Nanobody variants against an N-terminal domain-containing protein from Gammaproteobacteria

Target: MCNINAVTQSVYSAKNQELLDEHKQKFALSSEQWAGFRQWVEAGRKVKKGAKGCEIFMVCEKKVENEGKQEGDEDKKRQVVKSVYVFNKDHTEALEQSSQAH

Starting nanobody, numbered sequentially along the chain: EVKLVESGGGLVQPGGSLRLSCAASGSDFSKSHMGWYRQTPGKQRDLVADIDSDGSIFYGDSVKGRFTISRDNTKNTVYLQMNSLKPEDTAVYYCYGFNESGEVYWGQGTQVTVSS

Structure prediction before any mutation:
Amino acid sequence: MCNINAVTQSVYSAKNQELLDEHKQKFALSSEQWAGFRQWVEAGRKVKKGAKGCEIFMVCEKKVENEGKQEGDEDKKRQVVKSVYVFNKDHTEALEQSSQAH
Amino acid sequence: EVKLVESGGGLVQPGGSLRLSCAASGSDFSKSHMGWYRQTPGKQRDLVADIDSDGSIFYGDSVKGRFTISRDNTKNTVYLQMNSLKPEDTAVYYCYGFNESGEVYWGQGTQVTVSS
Repeated sequence: MCNINAVTQSVYSAKNQELLDEHKQKFALSSEQWAGFRQWVEAGRKVKKGAKGCEIFMVCEKKVENEGKQEGDEDKKRQVVKSVYVFNKDHTEALEQSSQAH
Repeated sequence: EVKLVESGGGLVQPGGSLRLSCAASGSDFSKSHMGWYRQTPGKQRDLVADIDSDGSIFYGDSVKGRFTISRDNTKNTVYLQMNSLKPEDTAVYYCYGFNESGEVYWGQGTQVTVSS
């Protein structure tokens, strides 16, 4: 089964899928939906006390300010690897309504 | 046992300032995510501000330019400096965080009341 970000609907990389699946087995989680803490709040959900997040690794692009940067030209970009924590939907609860905790 | 303890709440007049503190104990949160969340009575909850493990900071739109989050890693403490307070900032402010193992903790909350 394929884990996705619940907010962006993006499919995680193969390496992150391994990390997420291992985490699901370790904590007996079933949902394929994951998001960062902020993303869950944007989606109307709060991460429960005691929940364990999964550390995954994302390739991020950063603009590099260089001499001669011009409007319309392709910006120089540097790729960096950043670790982030994502939380399974089973570890969240709804913000605006009483809902069942999982 | 990990605990997050908020302090610094209280009653303040509109335009006033308060500084909230959240001290963590029982785990090292210096390389983890910490922040503030608030619950307005009878209203939607919102994320106020947080600071990531790499020092990246987020502010909710309603508090940008007025609130400043910071942390002191030697004390396992995060601070929220709240300036130019408005009545709509009245809420219970909760500290939250997750440590190196990714486990999420919430504080018990501190009341901030902005009223003349």

All structures and changes in binding below were computed, not measured.

1. Probably, F98L left the binder holding the target less tightly, going by the prediction. In CDR3, the binder's F98 had rested against three target aromatics, F37, Y85 and F87. With leucine there, the complex could not be modeled with confidence. Leucine is still hydrophobic but has no flat ring, which suggested that this patch preferred an aromatic partner. The starting design remained the running best.

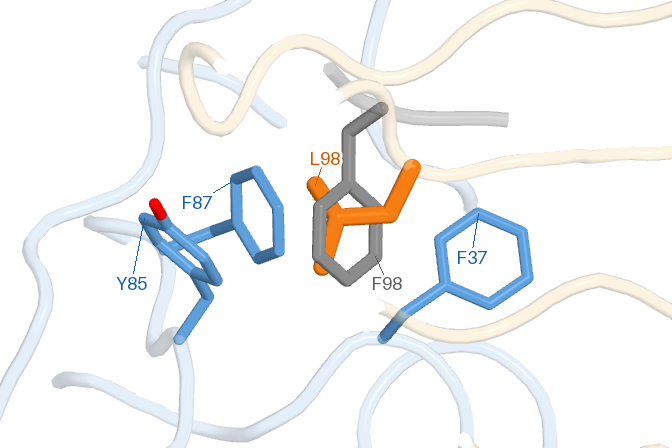
F98L beside target F37, Y85 and F87, with the old side chain in gray, the new one in orange and target residues in blue. The close-ups each come from a single predicted structure, whose polar contacts are dashed; the discussion ignores those that don't recur across predictions.

2. Quick pass on E100R/E103I/V104A: predicted binding seemed about unchanged. In CDR3, R100 lost the backbone hydrogen bond that E100 had made to target Y85. I103 stayed against target G50 and K52 but gave up the salt bridge to K52. A104 kept valine's contacts with target V47 and F87 and its backbone hydrogen bonds to G50 and A51. The binder's S101 gained a backbone hydrogen bond to target K52, and its W106 gained side-chain packing with target V47. Gains and losses may have cancelled, and the edits were not kept.

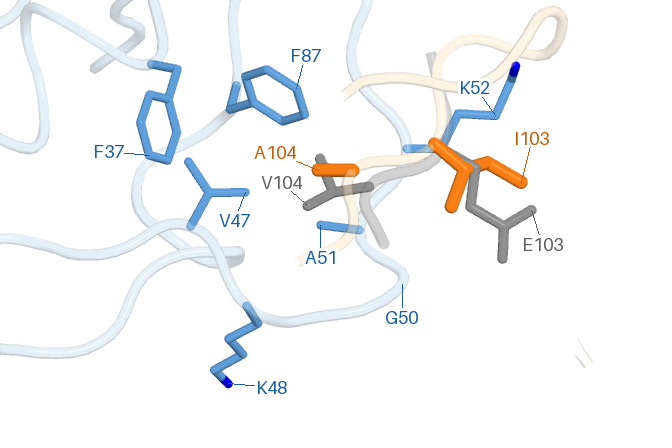
V104A and E103I near target V47, G50, A51, K52 and F87.

3. What was modeled here was D50Y/S56F/F58H, and it appeared to impair binding. All three CDR2 positions had faced target R38: D50 formed a salt bridge with it, F58 lay against it and S56 only grazed it. The variant had no reliable placement on the target. Removing the arginine's acidic partner was a plausible cause, though the other two edits could have contributed. The running best stayed.

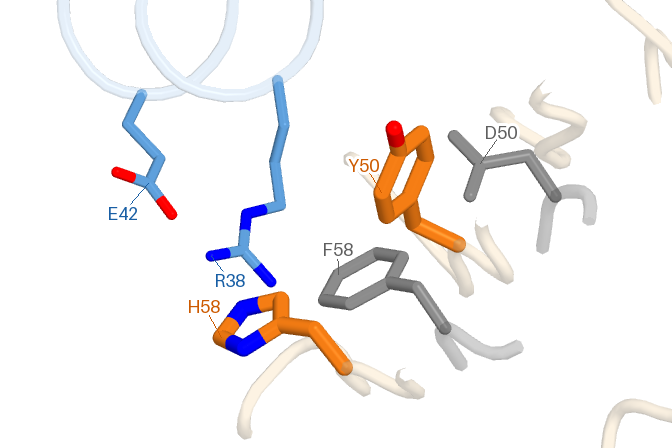
F58H and D50Y with target R38 and E42.

4. Probably, E103Y/V104I made the binder a weaker partner in the model. The binder's E103 had paired with target K52, while V104 touched target V47 and F87 and bonded through its backbone to G50 and A51. No dependable complex emerged. The salt bridge alone was an unconvincing explanation, since variant 2 had lost it at no net cost. One of the new shapes may have fitted poorly, and both edits were dropped.

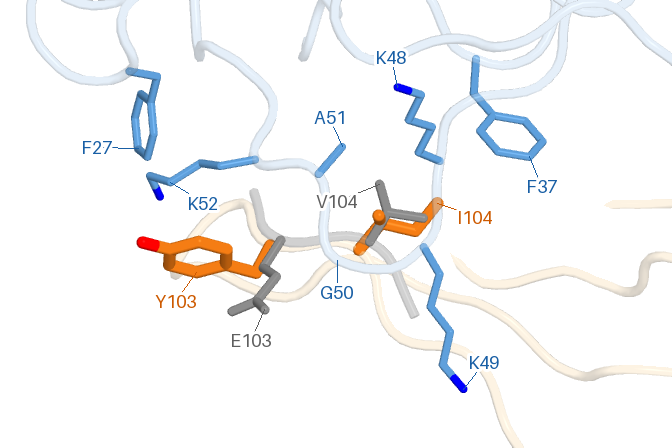
V104I and E103Y near target F37, K49, G50, A51 and K52.

5. Quick pass on F58V/S101N: it seemed to hurt predicted binding. The binder's F58 had offered its ring to target R38, whereas S101 had only skimmed target K52, G53 and Y85. The variant's position on the target was uncertain. Valine cannot give an arginine the broad face of an aromatic ring, which might explain the loss, but the two edits were not separated. Neither was retained.

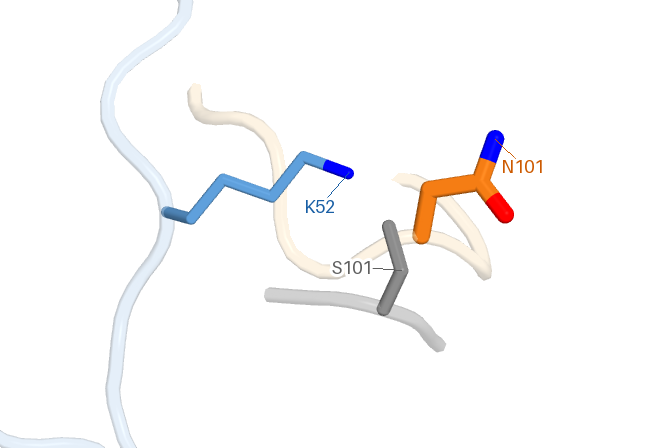
S101N next to target K52.

6. The model for S56E/F98Y/E100R appeared to show enhanced binding. The binder's E56, like the serine before it, only brushed target R38. Y98 preserved the contacts with target F37, Y85 and F87, and R100 this time kept the backbone hydrogen bond to target Y85. These unchanged contacts did not explain the gain. An added acid near a basic surface and a retained ring at 98 were chemically reasonable, but no single edit could be credited. This variant became the running best.

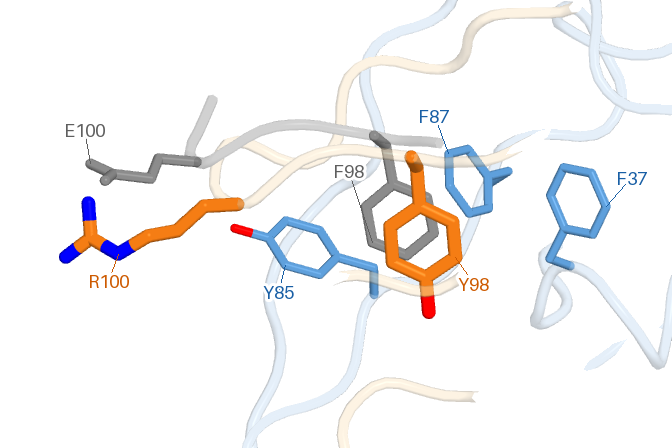
F98Y and E100R with target F37, Y85 and F87.

7. Probably, F58Y/Y105W loosened the binder's predicted hold relative to the new running best. In the binder, F58 had leaned on target R38, and Y105 in CDR3 had been in only marginal contact with target K49. Both replacements were aromatic, yet the model could not settle on a binding arrangement. The earlier contacts did not show whether the added hydroxyl or the larger ring was responsible. The edits were discarded.

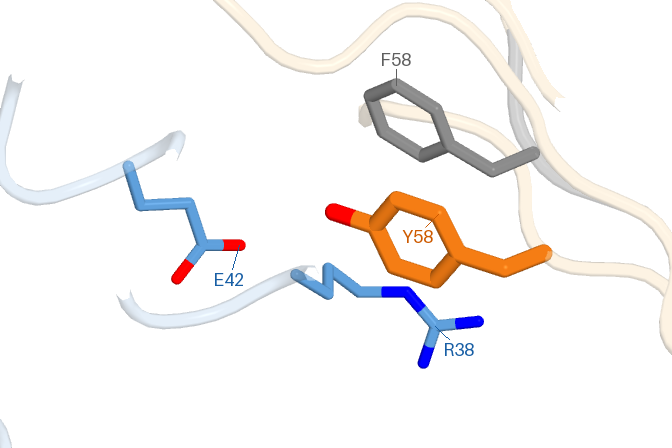
F58Y near target R38 and E42.

8. Quick pass on G102A: it seemed to hurt predicted binding badly. The binder's G102 had formed a backbone-to-backbone hydrogen bond with target G53, and one added methyl group was enough to leave no trustworthy complex. Glycine allows very close approach and backbone angles that other residues disfavor, so CDR3 probably needed one or both properties here. The running best kept its glycine.

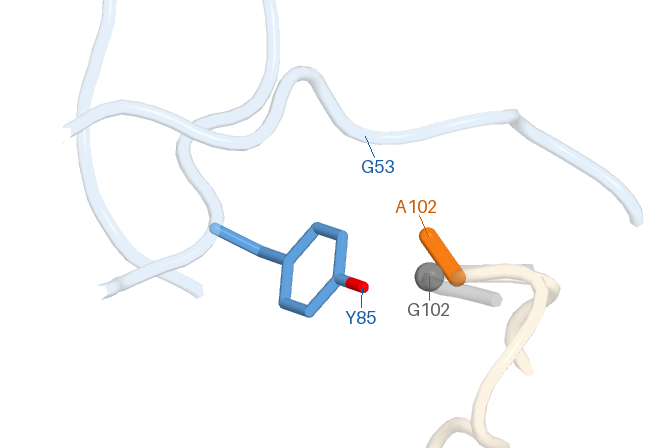
G102A beside target G53 and Y85.

9. What was modeled next was G55D/V104F, and it appeared to strengthen binding. Binder position 55, in CDR2, had no persistent target contact before or after. F104 touched the same target residues as valine had in the running best, F37, V47 and F87, and kept the backbone bonds to G50 and A51. The binder's Y105 picked up contact with target G50 as E103 lost it. The ring may have filled this hydrophobic site more fully, although a longer-range charge effect from D55 could not be excluded. Both edits entered the running best.

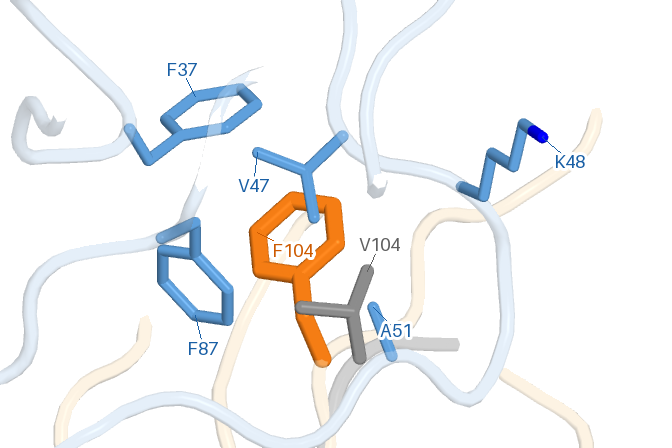
V104F among target F37, V47, K48, A51 and F87.

10. Probably, F58L/S101K left the binder attached far less tightly, as computed. The binder's L58 still touched target R38, and K101 kept serine's backbone hydrogen bond to target K52. The only contact lost was between the binder's framework Y37 and target V41, which hardly accounted for so large a drop. Placing a lysine beside the target's lysine, or taking the ring away from its arginine, may have been costly. The running best was unchanged.

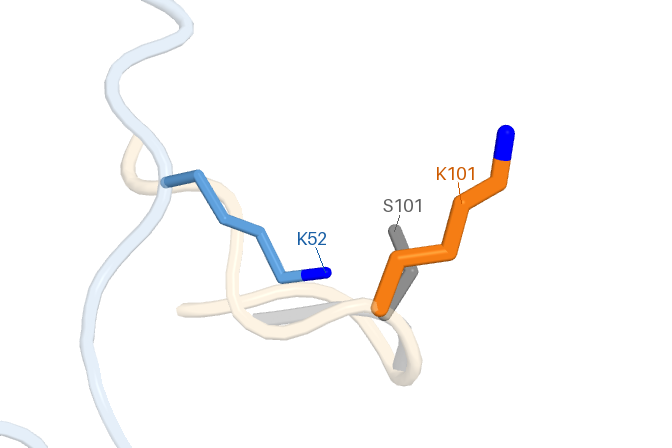
S101K alongside target K52.

11. Quick pass on D50W/G102F: predicted binding seemed much worse. The binder's D50 had supplied a salt bridge to target R38, and G102 a backbone bond to target G53. With bulky aromatics in both places, no credible complex was found. Since even alanine had been poorly tolerated at 102, phenylalanine might have been enough to cause this, leaving the separate cost of D50W unknown. Neither edit was kept.

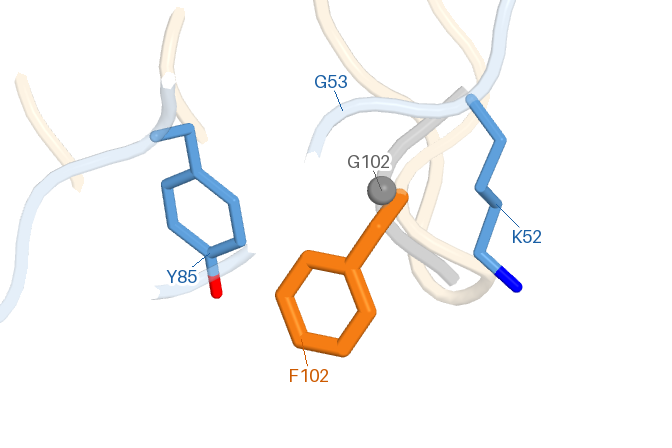
G102F with target K52, G53 and Y85.

12. In the model, Y96L/E103D appeared to impair binding severely. The binder's Y96, at the start of CDR3, had sat against target F37, while E103 by then made only glancing contact with target G50, A51 and K52. The variant could not be placed reliably. Losing the aromatic partner of F37 seemed the likelier cause, though the shorter acid at 103 was not tested alone. The running best stood.

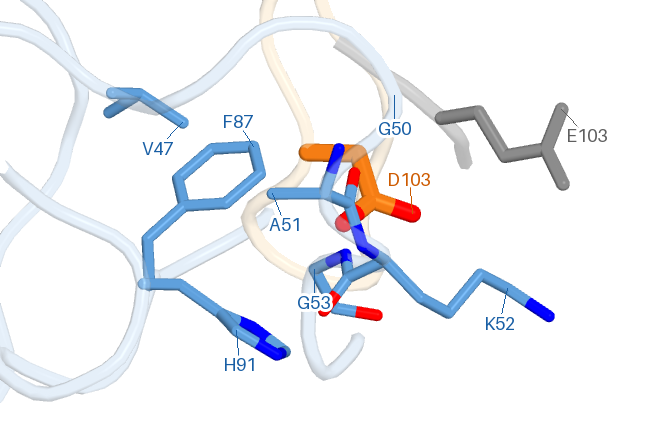
E103D near target G50, A51 and K52, with the variant laid onto the earlier design's pose.

13. Probably, S101F/F104R greatly weakened the predicted hold on the target. The binder's S101 had bonded through its backbone to target K52, and F104 had occupied the site lined by target F37, V47 and F87. The modeled arrangement became unreliable. Burying arginine's charge among these hydrophobic side chains would be expected to be costly, and the bulk at 101 may have added to the problem. The edits were set aside.

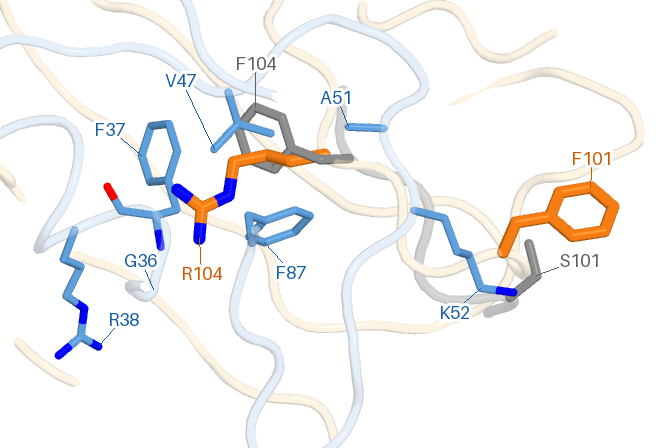
F104R and S101F near target F37, V47, K52 and F87, with the variant superimposed on the earlier design's pose.

14. Quick pass on Y96G/Y98W/G102A: it seemed to hurt computed binding greatly. The edits removed the binder ring that touched target F37, enlarged the one against target Y85 and F87, and added a methyl where the binder's backbone met target G53. No convincing complex resulted. G102A had caused a large loss by itself, so little could be inferred about the other two edits. None was carried forward.

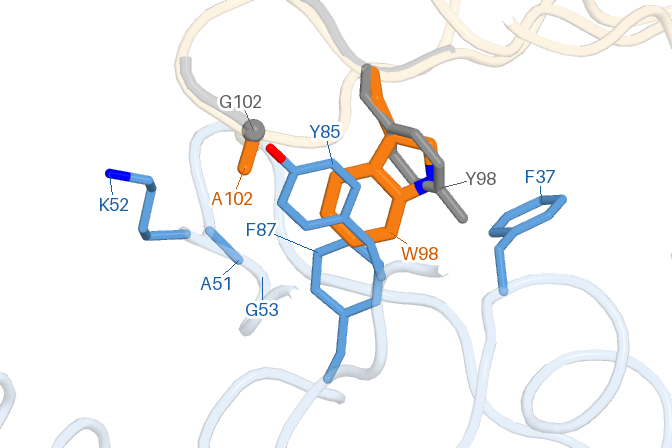
G102A and Y98W near target F37, G53, Y85 and F87, with the variant overlaid on the earlier design's pose.

15. What was modeled in this case was H33Y, and it appeared to enhance binding. In CDR1, histidine had scarcely reached target R38, whereas tyrosine made contact with target F37. The binder's D54 also regained a salt bridge to target K82 that the starting design had made, while its Y37 lost contact with target V41. As a lone edit, H33Y earned the credit, plausibly by adding another ring around the target's F37. It joined the running best.

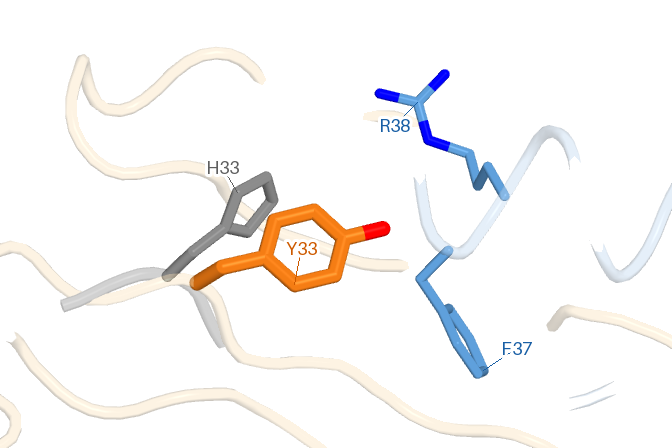
H33Y with target F37 and R38.

16. Probably, S101P/E103I left the binder holding the target more tightly, according to the model. In the running best, S101 had only lightly touched target K52 and Y85; P101 made backbone hydrogen bonds to both. I103 gave up glutamate's salt bridge with target K52 but lay against both K52 and G50. Proline may have steadied CDR3 in a useful shape, while isoleucine could cover the hydrocarbon part of the lysine. Their contributions were not separated, and both were kept.

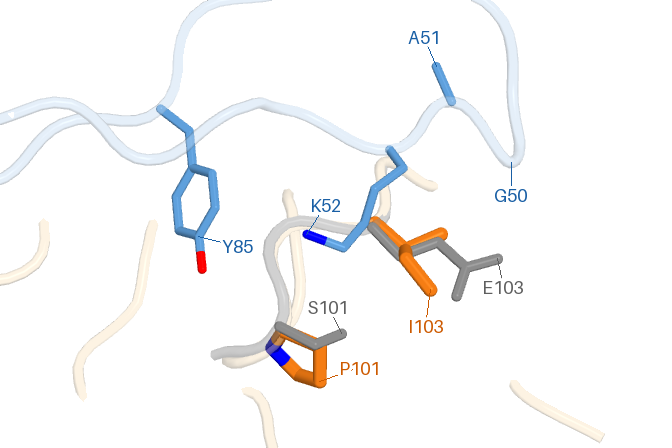
E103I and S101P with target G50, A51, K52 and Y85.

Variant 16 was the overall best, with far better predicted binding than the starting design and a confidently modeled interface. It carried H33Y/G55D/S56E/F98Y/E100R/S101P/E103I/V104F.

Final sequence: EVKLVESGGGLVQPGGSLRLSCAASGSDFSKSYMGWYRQTPGKQRDLVADIDSDDEIFYGDSVKGRFTISRDNTKNTVYLQMNSLKPEDTAVYYCYGYNRPGIFYWGQGTQVTVSS

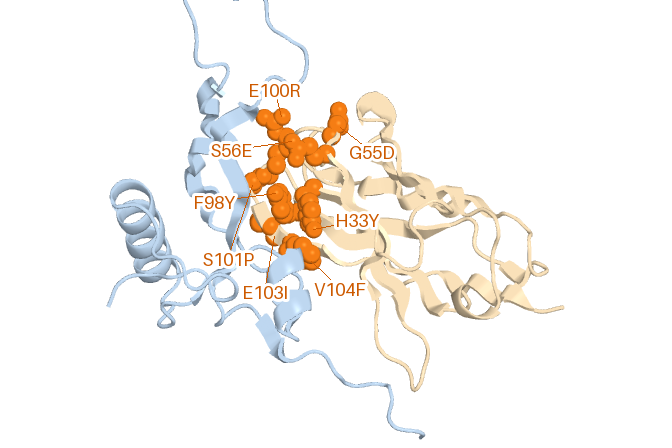
The final complex, with the target in pale blue, the binder in pale orange and side chains that differ from the start as orange spheres.

The predictions favored aromatic side chains around the target's hydrophobic patch of F37, V47, Y85 and F87. The binder's Y33, Y96, Y98 and F104 supplied them, supported by framework L47 and W106. Single edits backed tyrosine over histidine at 33 and a ring over leucine at 98; the evidence at 96 and 104 came from combined edits.

Along the target's loop from G50 to G53, the models favored close backbone pairing, with glycine at binder position 102. Proline at 101 and isoleucine at 103 did well together, so a salt bridge to target K52 appeared dispensable. Elsewhere, basic target residues were met by CDR2 acids: D50 paired with target R38, and D52, D54 and E56 with target K82 in the final model. The binder's F58 also lay against R38, and every variant replacing it fared worse, though always with other edits present.

The predictions most clearly disfavored a side chain at binder position 102 and leucine at 98. With less certainty, they also argued against removing the ring at 96, replacing D50 or F58, and putting a positive charge at 101 or in the hydrophobic site at 104.